Engineer: The target is the anti-sigma F factor antagonist from Bacillota, possibly a single domain of it: MEIELKLVRKNLIVRLKGELDHHTASCFREEVEREFEKEIAQNLVLNLGELTFMDSSGLGVILGRYRRITEKGGKVVVTNMQPQVERLYSLSGLQKIIPHYRREEEALRNL

The starting binder is a nanobody, numbered sequentially along its chain: QVQLQESGGGLVQAGGSLRLSCAASGNISRFDIMGWYRQAPGKEREFVAAIMGGSPLDYADSVKGRFTISRDNAKNTVYLQMNSLKPEDTAVYYCASITEDYWGQGTQVTVSS

Analyst: Every structure and outcome here is a computed prediction, and nothing is measured.

Engineer: What is the expected effect of three nanobody substitutions together: phenylalanine 31 to tyrosine, aspartate 32 to serine and leucine 57 to valine?

Analyst: Binding is expected to stay about the same, so the starting design remains the current lead. In CDR1, Tyr31 keeps the target's Leu91 but loses Leu88, while Ser32 only grazes the target, as aspartate does. In CDR2, the smaller Val57 still rests against the target's Ser56 and Gly60.

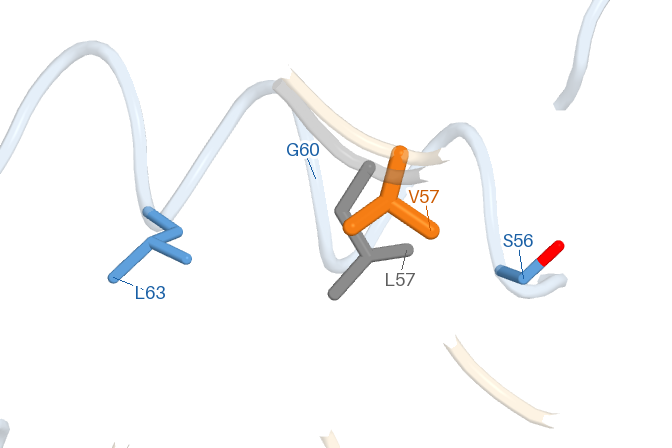
Leucine 57 to valine near the target's Ser56, Gly60 and Leu63, with the old side chain gray, the new one orange and target residues blue. Dashes in these pictures mark polar contacts in a single prediction; the discussion ignores those that don't recur across predictions.

Engineer: Is methionine 52 to phenylalanine, in CDR2, beneficial, detrimental or neutral?

Analyst: It is predicted to be beneficial and becomes the current lead. Methionine contacts the target's Ser56, Leu59 and Ser92. Phenylalanine gives up Ser56 but adds Leu88 and Leu91, so its broad ring probably covers this hydrophobic patch of helical leucines more fully.

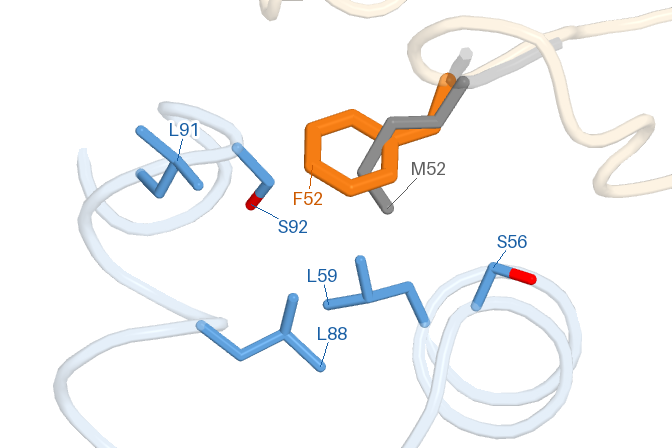
Methionine 52 to phenylalanine, with the target's Leu59, Leu88, Leu91 and Ser92.

Engineer: With phenylalanine 52 to isoleucine, is binding increased, decreased or unchanged?

Analyst: Sharply decreased, in the prediction. The ring spans the target's Leu59, Leu88, Leu91 and Ser92, whereas the isoleucine candidate has no reliable placement. A shorter, branched side chain may be unable to bridge those residues.

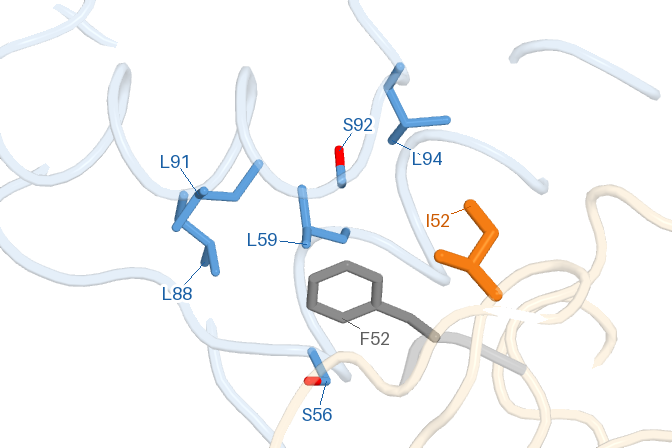
Phenylalanine 52 to isoleucine, with the target's Leu59, Leu88, Leu91 and Ser92.

Engineer: What happens to binding with phenylalanine 52 to leucine?

Analyst: It is predicted to drop steeply, again without a dependable pose. Moving the branch farther from the backbone doesn't help, which suggests that the target's leucine patch needs reach and shape as well as hydrophobicity.

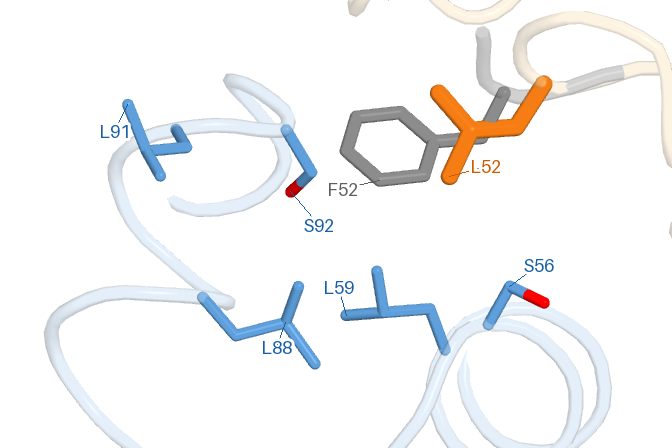
Phenylalanine 52 to leucine, beside the target's Leu59, Leu88, Leu91 and Ser92.

Engineer: Does combining phenylalanine 31 to tryptophan, isoleucine 33 to leucine and phenylalanine 52 to leucine improve binding, or is it a liability?

Analyst: It's a large predicted liability. In the current lead, Phe31 lies against the target's Leu91, and Ile33 brushes its Leu63, Ser92 and Leu94. This candidate doesn't dock convincingly. Leu52 alone causes a similar setback, so the CDR1 substitutions can't be judged here.

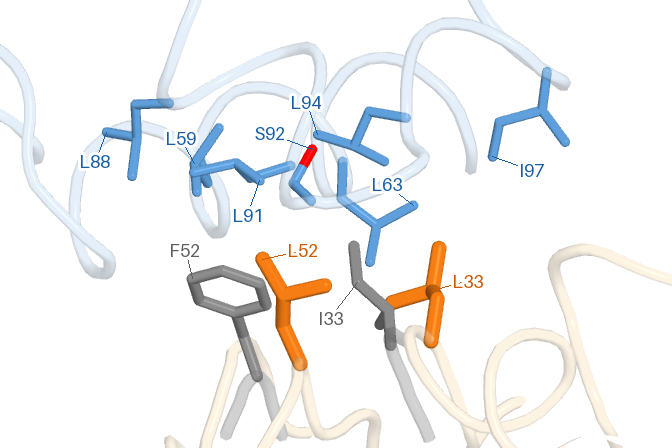
Phenylalanine 52 to leucine and isoleucine 33 to leucine, with the target's Leu59, Leu63, Leu88 and Leu94.

Engineer: Would phenylalanine 31 to tyrosine, by itself, beat the current lead?

Analyst: Probably not; it is predicted to fall short. Phe31 contacts the target's Leu91, and with tyrosine the pose becomes uncertain. Tyrosine is tolerated in the first candidate, with different residues at nanobody positions 32, 52 and 57, so the cost of its hydroxyl may depend on context.

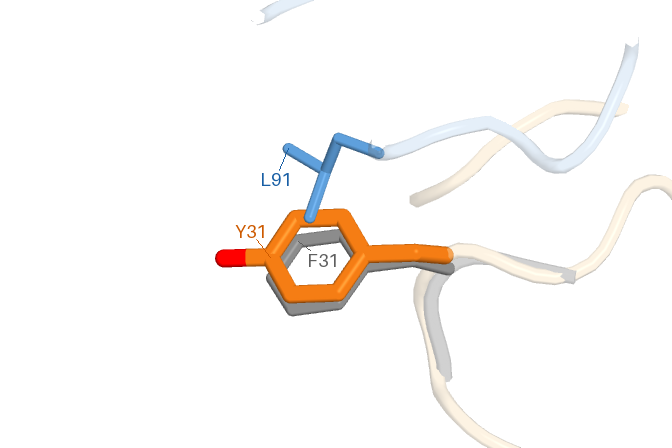
Phenylalanine 31 to tyrosine, overlaid on the earlier pose beside the target's Leu91.

Engineer: What should I expect from threonine 99 to valine, in CDR3?

Analyst: It is expected to enhance binding and becomes the current lead. Threonine contacts the target's loop residue Gly93 and the neighboring Leu94. Valine keeps Gly93 and trades Leu94 for Lys96, while the nanobody's Ile33 settles against Leu94. Swapping a hydroxyl for a methyl preserves the shape and may allow snugger nonpolar packing in this design.

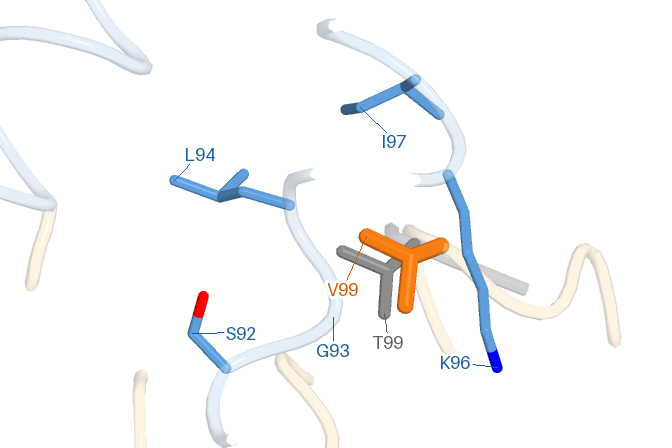
Threonine 99 to valine, with the target's Gly93, Leu94 and Lys96.

Engineer: How would you label valine 99 to tyrosine?

Analyst: Strongly detrimental, as modelled. Valine fits against the target's Gly93 and Lys96, but tyrosine yields no trustworthy complex. Glycine lets a partner come close to the backbone, and a large ring may prevent that approach.

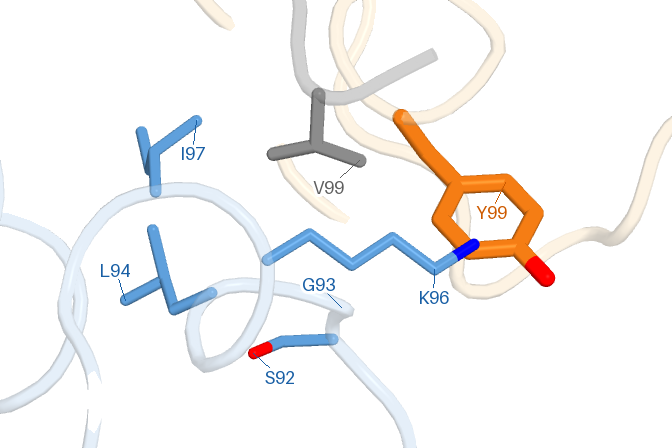
Valine 99 to tyrosine, overlaid on the earlier pose near the target's Gly93 and Lys96.

Engineer: Take aspartate 32 to leucine, phenylalanine 52 to methionine and aspartate 58 to glutamate together. Is binding increased, decreased or unchanged?

Analyst: Predicted binding is greatly decreased, and the placement is uncertain. In the current lead, Asp32 has no lasting target contact, Phe52 covers the leucine patch, and Asp58 in CDR2 forms a salt bridge with the target's Arg67. This candidate alone can't show which substitution is responsible.

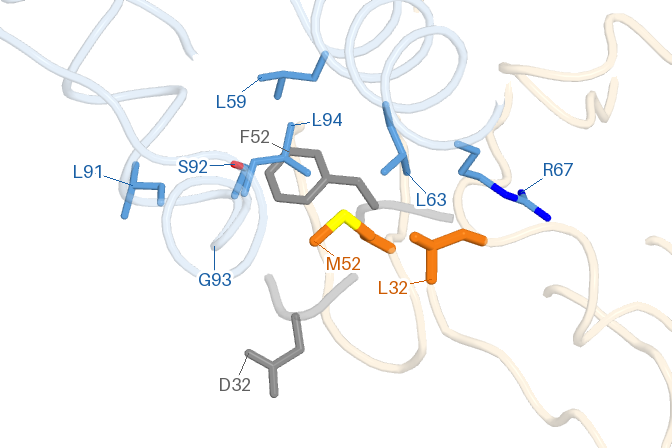
Phenylalanine 52 to methionine and aspartate 32 to leucine, with the target's Leu59, Leu91, Ser92 and Gly93.

Engineer: What happens with only aspartate 32 to leucine?

Analyst: Binding is predicted to fall a long way, with no settled pose. Since Asp32 makes no consistent contact with the target, the contacts don't explain this. An effect on the shape of CDR1 is possible.

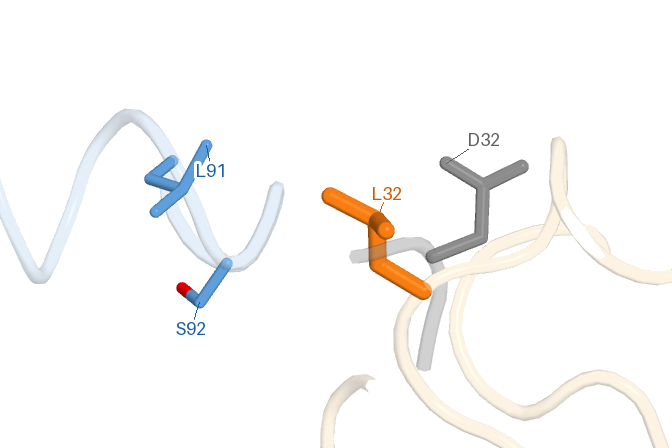
Aspartate 32 to leucine, near the target's Leu91 and Ser92.

Engineer: Is phenylalanine 52 to methionine alone an improvement or a liability?

Analyst: A predicted liability, though milder than isoleucine or leucine there. Methionine keeps the target's Leu59 and Ser92 but loses Leu88 and Leu91. Its long, flexible chain seems to reach the patch without covering it as the ring does.

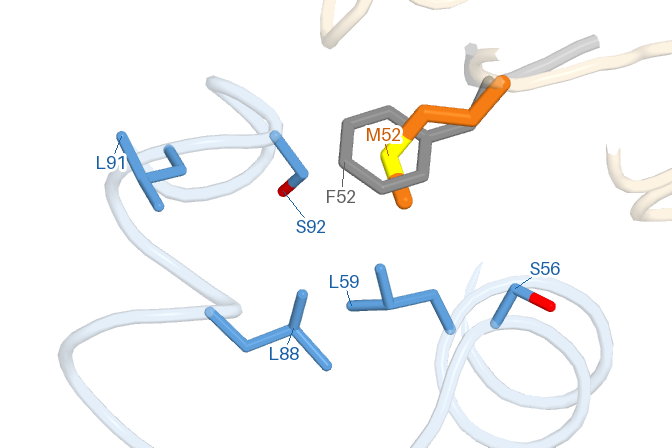
Phenylalanine 52 to methionine, with the target's Leu59, Leu88, Leu91 and Ser92.

Engineer: Would a candidate with aspartate 32 to leucine, aspartate 58 to glutamate and valine 99 to threonine beat the current lead?

Analyst: Most likely yes, by a wide predicted margin, and all three carry forward into the current lead. Leu32 now grazes the target's Leu91, Ser92 and Gly93. Glu58 gives up the Arg67 salt bridge and only skims the target's Leu63, Gly64 and Arg67. Thr99 keeps valine's contacts with Gly93 and Lys96.

Elsewhere, the nanobody's Ile33 gains a backbone-to-backbone hydrogen bond with the target's Ser92, and its Ile98 meets the target's Gly93. Its Phe52 trades the target's Leu91 for Ser56, and its Glu100 loses a salt bridge with Lys96. The nanobody may be seating itself differently. Leu32 alone is unfavorable and so, on the earlier design, is threonine relative to valine, so the credit belongs to the combination.

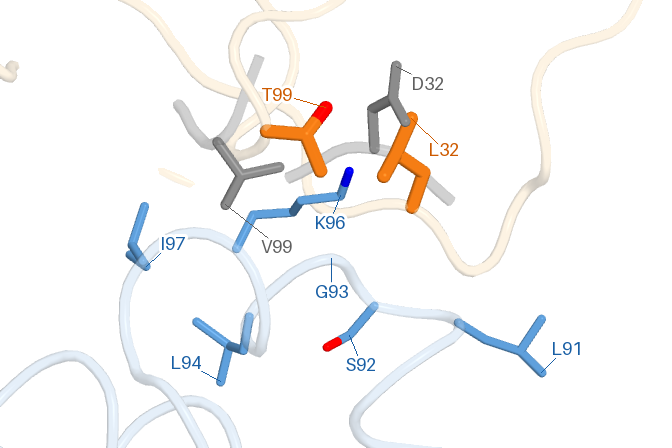
Valine 99 to threonine and aspartate 32 to leucine, with the target's Leu91, Ser92, Gly93 and Lys96.

Engineer: What is the expected effect of leucine 57 to phenylalanine, glutamate 58 to aspartate and isoleucine 98 to arginine together?

Analyst: They are expected to diminish binding greatly, leaving no credible pose. Leu57 normally rests on the target's Ser56 and Gly60, Glu58 skims the same helix, and Ile98 in CDR3 lies against the target's Gly93 and Ile97. A ring could crowd the helix, or arginine could put charge against a nonpolar surface, but no single cause is isolated.

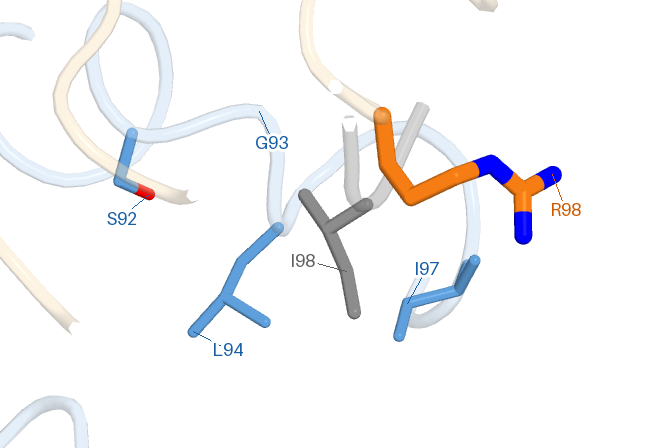
Isoleucine 98 to arginine, overlaid on the earlier pose near the target's Gly93 and Ile97.

Engineer: Is phenylalanine 31 to tryptophan beneficial, detrimental or neutral?

Analyst: Neutral in the prediction, so Phe31 stays. Both rings lie against the target's Leu91. There seems to be room for the larger one, but it finds no additional partner.

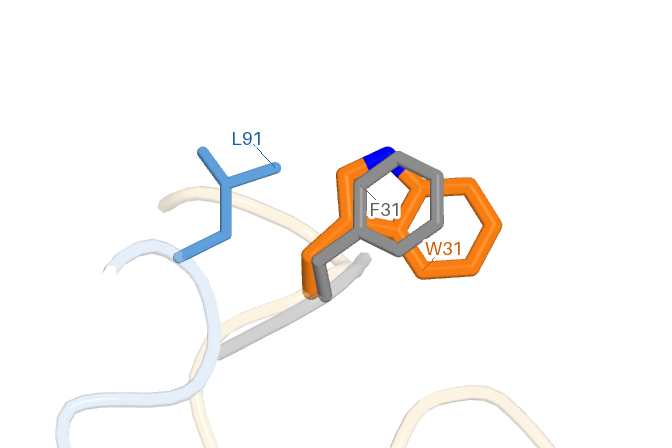
Phenylalanine 31 to tryptophan, beside the target's Leu91.

Engineer: How would you classify binding after leucine 32 to threonine?

Analyst: Decreased, as computed. Threonine loses leucine's light contacts with the target's Leu91, Ser92 and Gly93. The nanobody's Ile33 also loses its hydrogen bond, and its Phe52 shifts from the target's Ser56 back to Leu91. Its Thr99 gains the target's Leu94 and Ile97, and its Lys64 moves away from the target's like-charged Arg68, but these changes don't compensate. In this design, Leu32 may help hold CDR1 where the hydrogen bond can form.

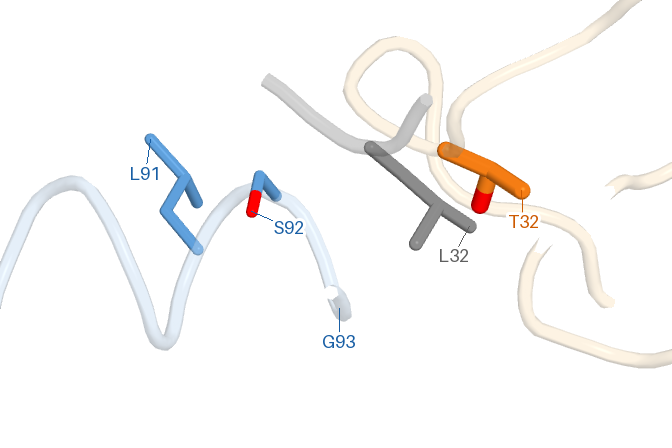
Leucine 32 to threonine, near the target's Leu91, Ser92 and Gly93.

Engineer: What does isoleucine 33 to histidine do to binding?

Analyst: It is predicted to go down sharply, with no reliable docking. Ile33 nestles against the target's Ser92 and Leu94 while making the backbone hydrogen bond. Histidine has the same backbone atoms, but its polar ring probably suits that spot too poorly to keep them aligned.

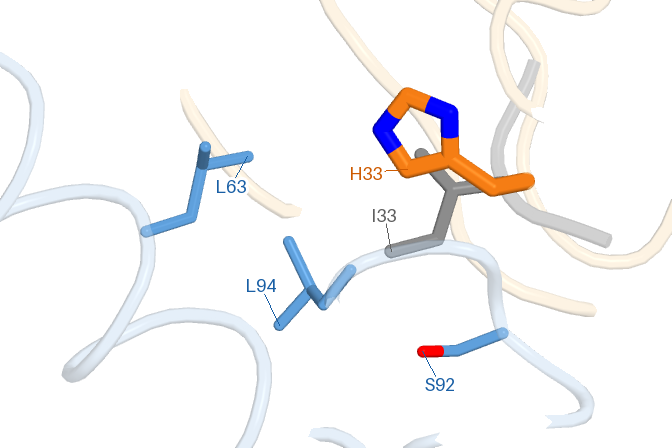
Isoleucine 33 to histidine, overlaid on the earlier pose with the target's Leu63, Ser92 and Leu94.

Engineer: Does isoleucine 98 to valine help or hurt?

Analyst: It's a major predicted liability, and the pose becomes uncertain. Isoleucine reaches the target's Gly93 and Ile97. Valine is just one carbon smaller, so that reach may matter, though the contacts don't fully explain so large an effect.

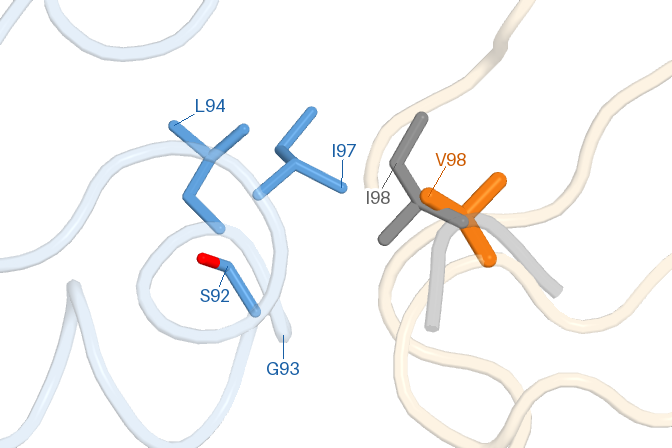
Isoleucine 98 to valine, overlaid on the earlier pose with the target's Gly93 and Ile97.

Engineer: Would glutamate 58 to arginine outdo the current lead?

Analyst: Probably not; it is predicted to fall far short, without a convincing pose. Glutamate only skims the target's Leu63, Gly64 and Arg67, but arginine would bring a positive charge toward Arg67 and nearby Arg68. Repulsion is a plausible cause.

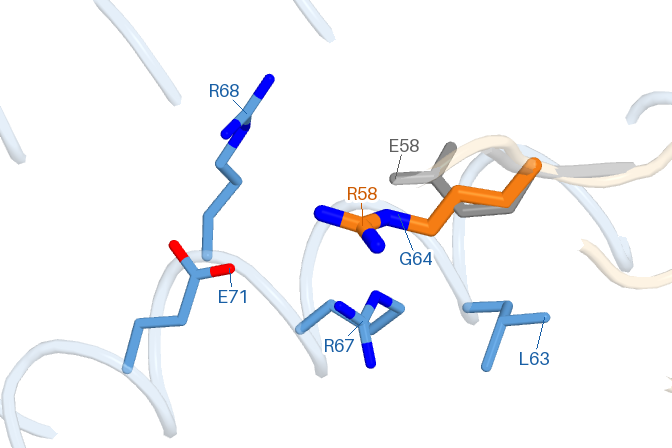
Glutamate 58 to arginine, overlaid on the earlier pose near the target's Gly64, Arg67 and Arg68.

Engineer: Which design comes out best overall?

Analyst: The one carrying aspartate 32 to leucine, methionine 52 to phenylalanine and aspartate 58 to glutamate, with its original Thr99 restored. It has a confidently modelled interface and is predicted to bind far better than the starting design: QVQLQESGGGLVQAGGSLRLSCAASGNISRFLIMGWYRQAPGKEREFVAAIFGGSPLEYADSVKGRFTISRDNAKNTVYLQMNSLKPEDTAVYYCASITEDYWGQGTQVTVSS

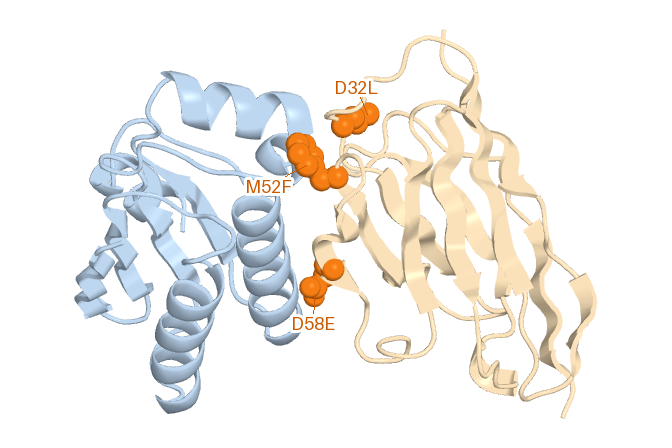
The whole final complex, with the target pale blue, the nanobody pale orange and side chains that differ from the start as orange spheres.

Engineer: What does this target want from a binder?

Analyst: The predictions favor closely fitted hydrophobic side chains. Phenylalanine at nanobody position 52 covers the target's Leu59 and Leu88. Ile33 sits against the target's Leu94 and hydrogen-bonds to the backbone of Ser92, while Ile98 reaches Gly93 and Ile97. Phenylalanine or tryptophan at nanobody position 31 serves for the target's Leu91, and Leu57 rests on the target's Ser56 and Gly60. Position 99 suits a small branched residue, with Thr99, Leu32 and Glu58 favored as a set.

Near the target's arginines, the predictions favor an acidic residue at nanobody position 58. The framework also contributes, with Phe47 against the target's Arg67 and Asp61 forming a salt bridge with its Arg68.

On the nanobody, the predictions argue against replacing the ring at 52 with an aliphatic chain, putting histidine at 33, shortening Ile98, adding a bulky ring at 99 or placing a positive charge at 58. They also favor judging substitutions in context, since Leu32 is costly alone yet part of the best design.